Biochemist: Which surface of the TATA-box-binding protein from Cenarchaeum symbiosum does this antibody Fv cover?

The target: MLDPRTRPRVVNVVSTSDLVQRVSAKKMAAMPCCMYDEAVYGGRCGYIKTPGMQGRVTVFISGKMISVGARSVRASFGQLHEARLHLVRNGAAGDCKIRPVVRNIVATVDAGRNVPIDRISSRMPGAVYDPGSFPGMILKGLDSCSFLVFASGKMVIAGAKSPDELRRSSFDLLTRLNNAGA

The starting design: VH: EVQLVESGGGLVKPGGSLRLSCAASGFDFSDYWMHWVRQAPGKGLEWVGMIMPWFGYTFYNEKFKSRFTISLDNSKNTLYLQMGSLRAEDTAVYYCARYDYSGSTYYFDHWGQGTTVTVSS VL: DIVMTQSPDSLAVSLGERATISCKASQSVDYTGRSIMNWYQQKPGQPPKLLIYAASDLESGIPARFSGSGSGTDFTLTISSLEPEDFATYYCQQQHSYPYTFGQGTKLEIK

Computed backbone of the complex, before any changes:
């Protein structure tokens, strides 16, 4: 029996926010820790990565921002706040407040043993398992979540919008695997 | 509020190609599995295939696997069905459908109005 | 593949009367005490509309005259008192096992 309370390990959080103003391309091209090249994506965005960031922040000329590569919601929101501050300090944007929003949490779960997906996939409703096309079993979860389950016992959860949703989805996944005879 | 609108259907000769589109509004494709289902004139419903948006994996009814390709453009919230090597038997109304999970069962909770593909000499 | 077989192929029933449509799966579609089996209604020129999921659970906004029953491999859709708007084609569908499959349909006509 798998333990349904096994904690998922967050590996990526995508979050967004909006400065609600245009961002100066000229200032982004000149400021440190920012990769901006007019020849790339038509000059529509720059990429901020400061030493403290786990990932990076894409900043669009429109004022929209996307944080990727952080391993927690706190760190993901921290990247957006740091990008805002960096833009303001370098004159690329006016002082403002932002309201970060989580768009996607990707996490892993490791059963610590093999899972017989060949045998159990036919007992898991909605499961898609076609090993000639993809080695893992794919499941739809609650709300926005989806699951990958590999024979090694490694699993991936994507689409969660909060840590609570991630925990509920992980519990749901492991419970369904147990019900199928994992 | 939830809307799915198919387009791109029409008359095409056997052996030809066609790309169908399904534009979504009222929800993000990134949150749902999306499917294509077809219906030949006077016939029942037939599942064509699906795409899982987070990982981009696609799965097909085996009879279409070599000729049809499903893809997704998240930036436009639009689902595509690329059909090649079309045959008269591919004449049908093509629907996109949203797949959902209620904790104990699965169903297609929203369907588009369909787009008609006619394969004829 | 799980083959879904409906009976009858067509059915003529008078307004206000009861209609019963059967669906048989080639193997069980049960999961944890529920059946992964749905009923859809389709009118000419329209897409399918979900009526019932999990064999017996009525979708929001569907009139109470519709009911579903059965488990395992044998399922029934019942319309207790037919209204003019109920004349349509009805499909059962399993989403228990990939690939997902539909019954051939039952056309319900006015007698």
């Amino acid at each position: 029996m798998l333990d349904p309370r096994t904690r998922p390990r967050v590996v990526n959080v995508v979050s967004t926010s909006d400065l609600v103003q245009r961002v100066s391309a000229k200032k982004m091209a000149a400021m440190p820790c920012c990769m901006y090249d007019e020849a790339v994506y038509g000059g529509r965005c720059g990429y901020i990565k400061t030493p403290g960031m786990q990932g990076r922040v894409t900043v669009f000329i429109s004022g929209k921002m996307i944080s990727v590569g952080a391993r927690s919601v706190r760190a993901s929101f921290g990247q957006l706040h740091e990008a805002r501050l960096h833009l303001v300090r370098n004159g690329a944007a006016g002082d403002c407040k932002i309201r970060p929003v989580v768009r996607n949490i990707v996490a892993t779960v490791d059963a610590g043993r093999n899972v017989p997906i060949d045998r159990i996939s036919s007992r898991m409703p909605g499961a898609v398992y076609d090993p000639g096309s993809f080695p893992g079993m794919i499941l739809k979860g609650l709300d926005s979540c989806s699951f990958l389950v590999f024979a090694s016992g490694k699993m991936v959860i994507a689409g969660a919008k909060s840590p609570d949703e991630l925990r509920r989805s992980s519990f749901d996944l492991l419970t369904r695997l147990n019900n199928a005879g994992a | 509020e939830v809307q799915l609108v198919e387009s791109g259907g029409g008359l095409v000769k056997p052996g030809g190609s066609l790309r169908l589109s399904c534009a979504a509004s009222g929800f993000d494709f990134s949150d749902y599995w999306m499917h294509w289902v077809r219906q030949a004139p006077g016939k029942g419903l037939e599942w064509v295939g699906m795409i899982m948006p987070w990982f981009g994996y696609t799965f097909y009814n085996e009879k279409f696997k070599s000729r049809f390709t499903i893809s997704l453009d998240n930036s436009k919230n639009t689902l595509y069905l690329q059909m090649g090597s079309l045959r008269a038997e591919d004449t049908a109304v093509y629907y996109c459908a949203r797949y959902d999970y209620s904790g104990s069962t699965y169903y297609f909770d929203h369907w588009g109005q369909g787009t008609t593909v006619t394969v004829s000499s | 593949d799980i083959v879904m077989t409906q009976s009858p192929d067509s059915l003529a029933v008078s307004l206000g009367e009861r209609a019963t449509i059967s669906c048989k799966a080639s193997q069980s579609v049960d999961y944890t005490g529920r059946s992964i089996m749905n009923w859809y209604q389709q009118k000419p020129g329209q897409p399918p509309k979900l009526l019932i999921y999990a064999a017996s659970d009525l979708e929001s906004g569907i009139p109470a005259r519709f009911s579903g029953s059965g488990s395992g491999t044998d399922f029934t859709l019942t319309i207790s008192s037919l209204e003019p708007e109920d004349f349509a084609t009805y499909y059962c569908q399993q989403q228990h096992s990939y690939p997902y499959t539909f019954g051939q349909g039952t056309k319900l006509e006015i007698k």

Structural biologist: The heavy chain, HC, covers strands around target I138 and L148, while the light chain, LC, meets the loop carrying target P125 and G126. Each chain is numbered sequentially, and residues without HC or LC belong to the target. All structures and binding changes here are predictions rather than measurements.

Biochemist: Is the effect of HC M52T + LC T32K + LC S97Y on affinity positive, negative, or null?

Structural biologist: Strongly negative, as predicted. Beforehand, HC M52 rests against I138 and S146, LC T32 meets N179, and LC S97 grazes S122. This candidate cannot be placed reliably, so contacts cannot identify the cause. The start remains the working design.

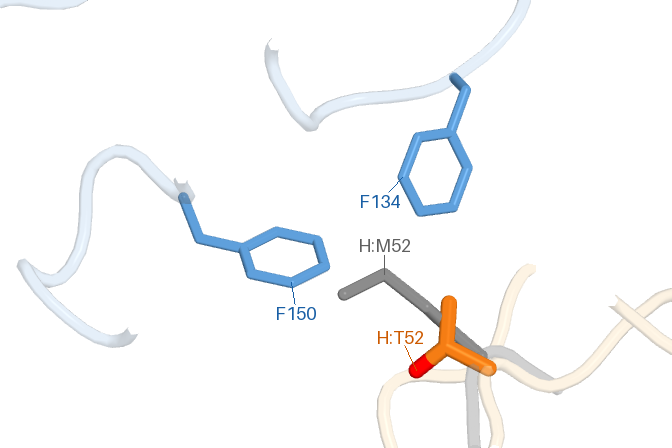
HC M52T with target F134 and F150, showing the old side chain in gray, the new in orange and target residues in blue. The close-ups each come from a single predicted structure, whose polar contacts are dashed; the text goes by what most predictions agree on, which may be fewer bonds.

Biochemist: Does HC W54L + HC Y57W + HC Y106E tend to improve or spoil binding?

Structural biologist: It seems to do neither in the predictions, so we keep the start. HC L54 retains A158 but gives up N104, S144 and G159, while HC W57 keeps the tyrosine's partners. HC E106 hydrogen-bonds to the G126 backbone, replacing bonds to P125, K140 and R176. New backbone bonds from HC D31 and LC H96 may compensate.

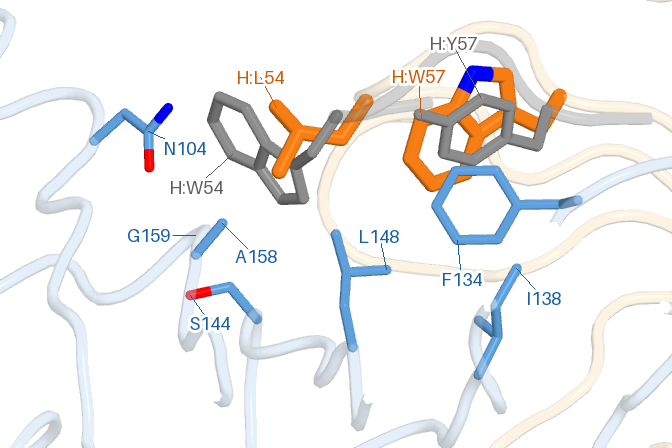
HC W54L + HC Y57W with target F134, I138, L148 and A158.

Biochemist: Is the HC F59K + LC T32E + LC S97K candidate going to bind worse?

Structural biologist: No, it is predicted to bind far better, and becomes the working design. HC F59 lay against acidic D130; lysine offers a complementary charge and takes over the salt bridge from HC K65. LC K97 reaches the S122 backbone with a hydrogen bond, and LC E32 still meets N179. Both lysines plausibly help, though neither is tested alone.

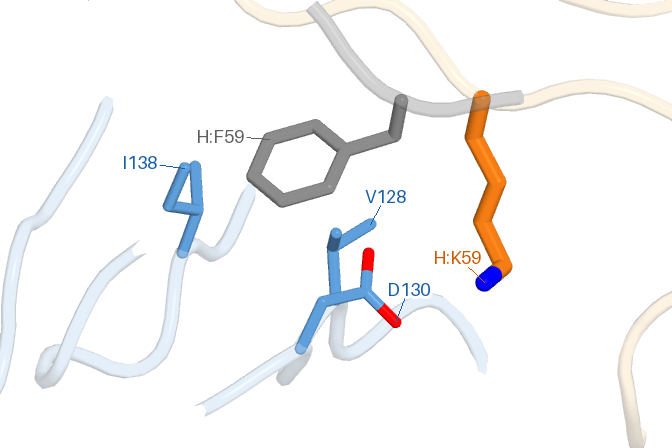
HC F59K with target V128, D130 and I138.

Biochemist: Is HC K59F + LC E32N positive, negative, or null for affinity?

Structural biologist: Negative, by a large computed margin. Phenylalanine cannot keep the D130 salt bridge, which may matter, but the residue beside N179 also loses its charge. The new arrangement is too uncertain to separate these effects.

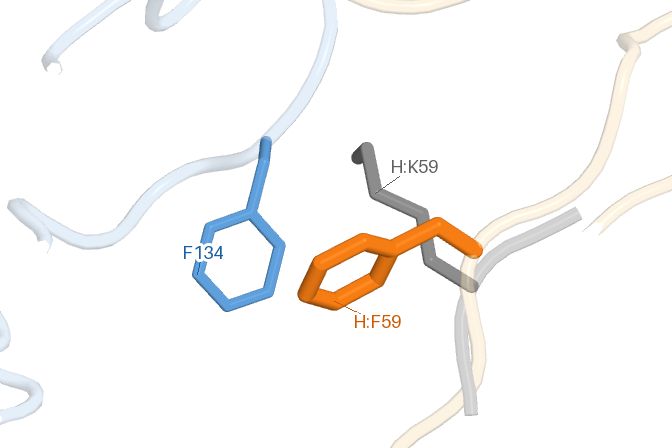
HC K59F with target F134.

Biochemist: Would HC M52L + LC Y31N improve binding or spoil it?

Structural biologist: It is expected to spoil it badly. HC M52 lies against V128 and I138, and LC Y31 against M124 and P125. Leucine's shape or asparagine's polarity might suit these nonpolar patches poorly, but no dependable structure supports either explanation.

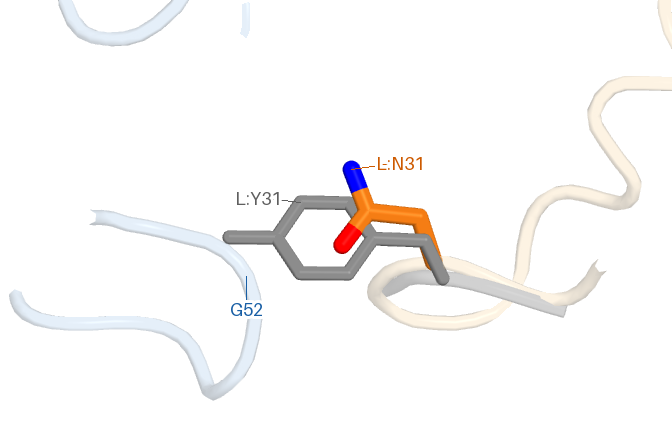
LC Y31N with target G52.

Biochemist: Will HC W33M + LC E32T + LC K97S bind worse?

Structural biologist: Yes, far worse in the modelling, with no settled placement. HC W33 spans I138, L139 and K140 and hydrogen-bonds to S146. Methionine lacks both its broad ring and its donor group, although undoing the LC replacements at N179 and S122 could also contribute.

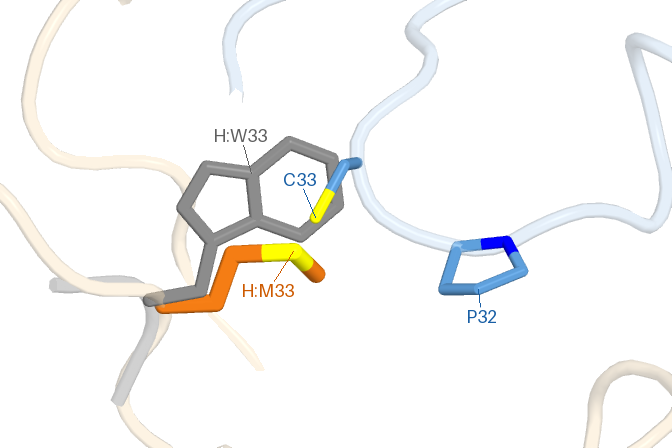
HC W33M with target P32 and C33.

Biochemist: What effect does HC F55E + LC E32T + LC K97S have on affinity?

Structural biologist: A large negative one is predicted. HC F55 sits among I138, S146, F147 and L148, a mostly hydrophobic patch where burying a charge is probably costly. However, the same LC reversions are present, and the new geometry is unreliable.

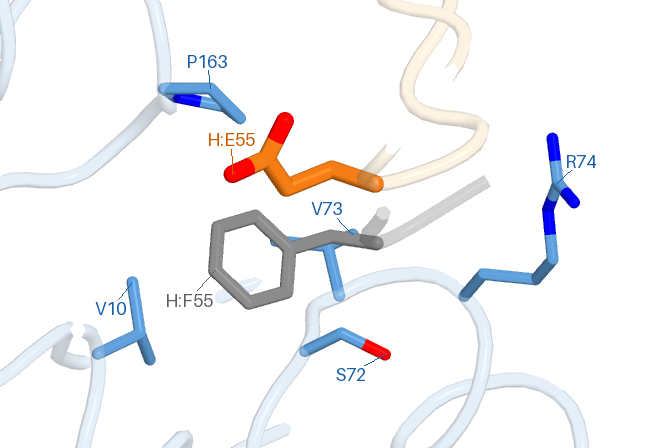
HC F55E with target V10, S72, V73, R74 and P163.

Biochemist: Does HC M52V + HC F55M tend to help or harm binding?

Structural biologist: It tends to help, by the predictions, and both replacements enter the working design. HC V52 keeps I138 and releases V128, which HC W33 picks up. HC M55 keeps I138 and L148, exchanging S146 and F147 for F134. A compact valine and a flexible methionine may fit well together while keeping the patch nonpolar.

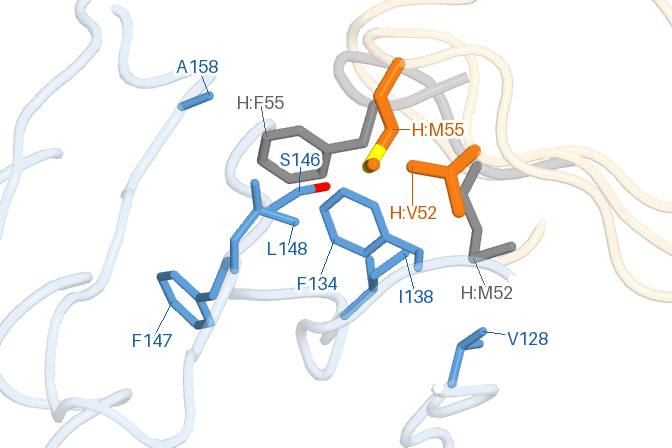
HC M52V + HC F55M with target V128, F134, I138 and L148.

Biochemist: Is HC D31L going to weaken binding?

Structural biologist: No, modelled binding is about equal, so aspartate stays. Leucine keeps S144 and adds G159 but forfeits the K161 salt bridge. HC D28 then pairs with K161 and R103, which may offset the loss.

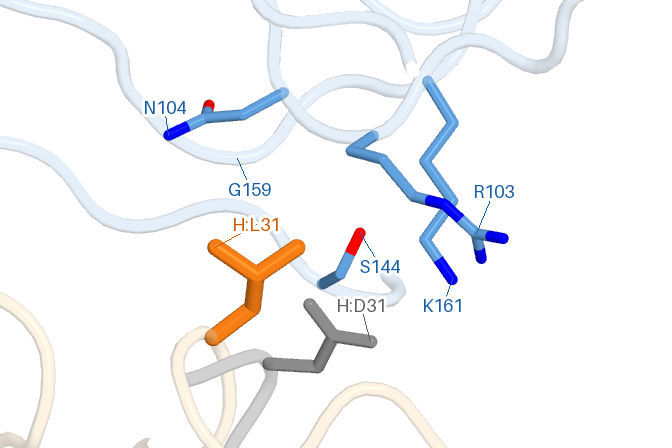
HC D31L with target R103, S144, G159 and K161.

Biochemist: Is the effect of HC W54V + LC Y31V positive, negative, or null?

Structural biologist: Essentially null, as computed, and the working design stands. HC V54 holds A158 but loses S146 and L148; LC V31 holds R123 and P125 but loses M124. Apparently smaller hydrophobic groups can do much of the work of these rings.

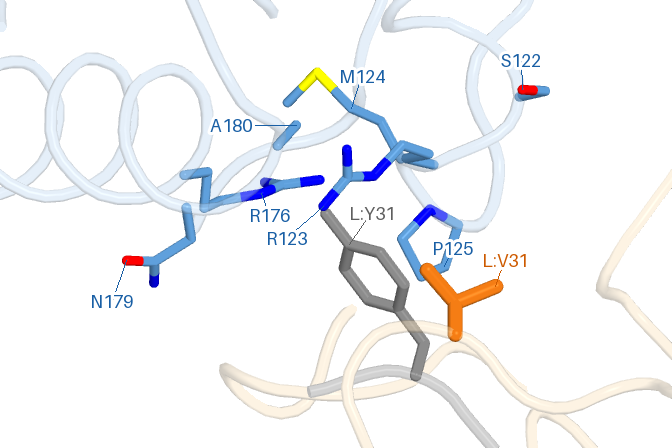
LC Y31V with target R123, M124 and P125.

Biochemist: Does HC W54I + LC Q95L improve or spoil binding?

Structural biologist: It improves predicted binding, and both are carried forward. HC I54 keeps only A158 of the tryptophan's partners, and LC L95, like the glutamine, just brushes P125 and G126. Nearby, HC M55 gains S146 and LC H96 gains P125, but other contacts disappear. The contacts do not clearly explain this gain.

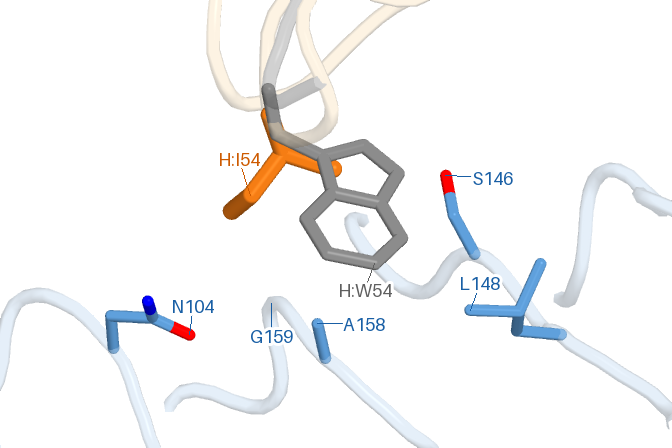
HC W54I with target S146, L148 and A158.

Biochemist: Will the HC K59R + HC G103W + LC Y31L candidate bind worse?

Structural biologist: Yes, much worse is the prediction. HC R59 keeps the positive charge yet loses the D130 salt bridge, suggesting that geometry matters too. HC G103 skims L142, whereas the bulky tryptophan finds no lasting partner. LC L31 preserves the contacts with R123, M124 and P125, making it a less obvious suspect.

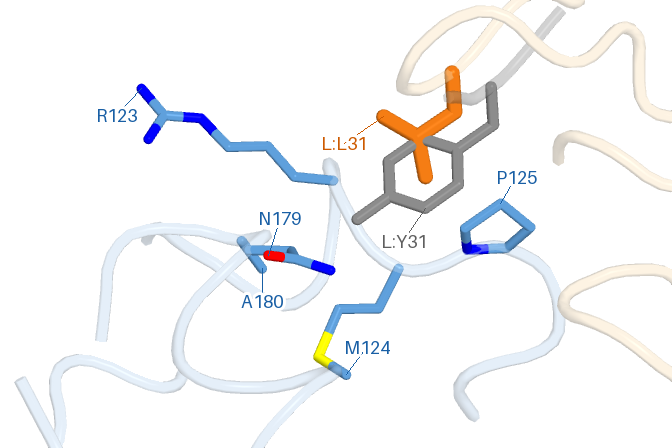
LC Y31L with target R123, M124 and P125.

Biochemist: Which way, if any, does HC W33E + HC I54Y + HC Y106L move affinity?

Structural biologist: Sharply downward in the calculations, with no trustworthy placement. It removes the HC W33 ring from the strands, enlarges the residue at A158, and removes the HC Y106 side chain from beside P125 and R176. Losing aromatics that both pack and hydrogen-bond is a plausible cause, though none is isolated.

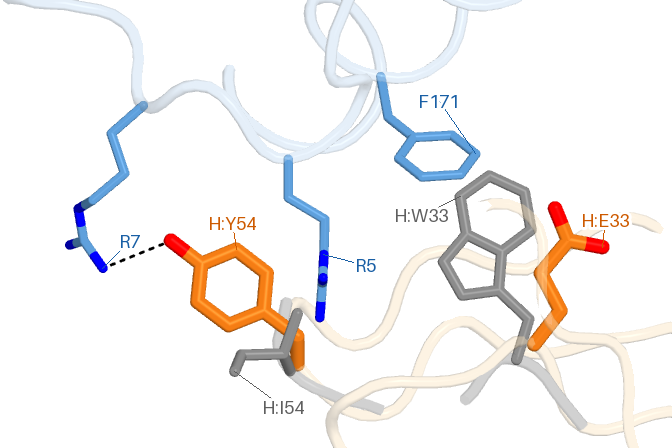
HC W33E + HC I54Y with target R5, R7 and F171.

Biochemist: Does HC V52D + HC Y101T tend to improve binding or spoil it?

Structural biologist: It is predicted to spoil it severely. HC D52 trades nonpolar contact with I138 for a hydrogen bond to S146. HC T101 keeps K140 and bonds to the G141 backbone, but lacks the tyrosine's reach to L142 and R176. The new polar bonds apparently cannot repay the lost packing.

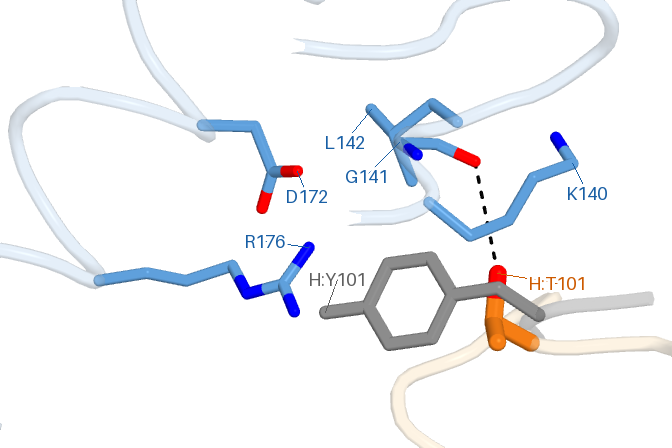
HC Y101T with target K140, G141, L142 and R176.

Biochemist: Which candidate is best overall?

Structural biologist: The one carrying HC M52V + HC W54I + HC F55M + HC F59K + LC T32E + LC Q95L + LC S97K, predicted to bind far better than the start.

Its sequence: VH: EVQLVESGGGLVKPGGSLRLSCAASGFDFSDYWMHWVRQAPGKGLEWVGMIVPIMGYTKYNEKFKSRFTISLDNSKNTLYLQMGSLRAEDTAVYYCARYDYSGSTYYFDHWGQGTTVTVSS VL: DIVMTQSPDSLAVSLGERATISCKASQSVDYEGRSIMNWYQQKPGQPPKLLIYAASDLESGIPARFSGSGSGTDFTLTISSLEPEDFATYYCQQLHKYPYTFGQGTKLEIK

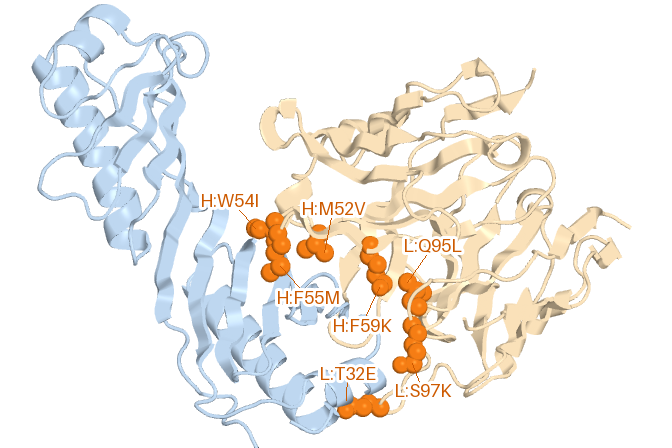
The whole final complex, with the target pale blue, the binder pale orange and side chains that differ from the start as orange spheres.

Biochemist: What does this target want from a binder?

Structural biologist: The predictions favor nonpolar coverage of I138, L148 and A158 by HC V52, HC M55 and HC I54, with no need for a large ring at those positions. They retain aromatics that also hydrogen-bond: HC W33 over the strands, HC Y57 by F134 and D130, and HC Y101 and HC Y106 by R176.

Around that core, they favor HC K59 pairing with D130, LC K97 reaching the S122 backbone, LC E32 beside N179, and nonpolar surface near P125 from LC Y31 and LC L95.

They argue against acids at HC positions 33, 52 and 55, shrinking HC Y101, and giving up the lysine at D130. Even conservative replacements, such as leucine at HC 52, appear in poor candidates. Most replacements come in groups, so these individual preferences remain inferences.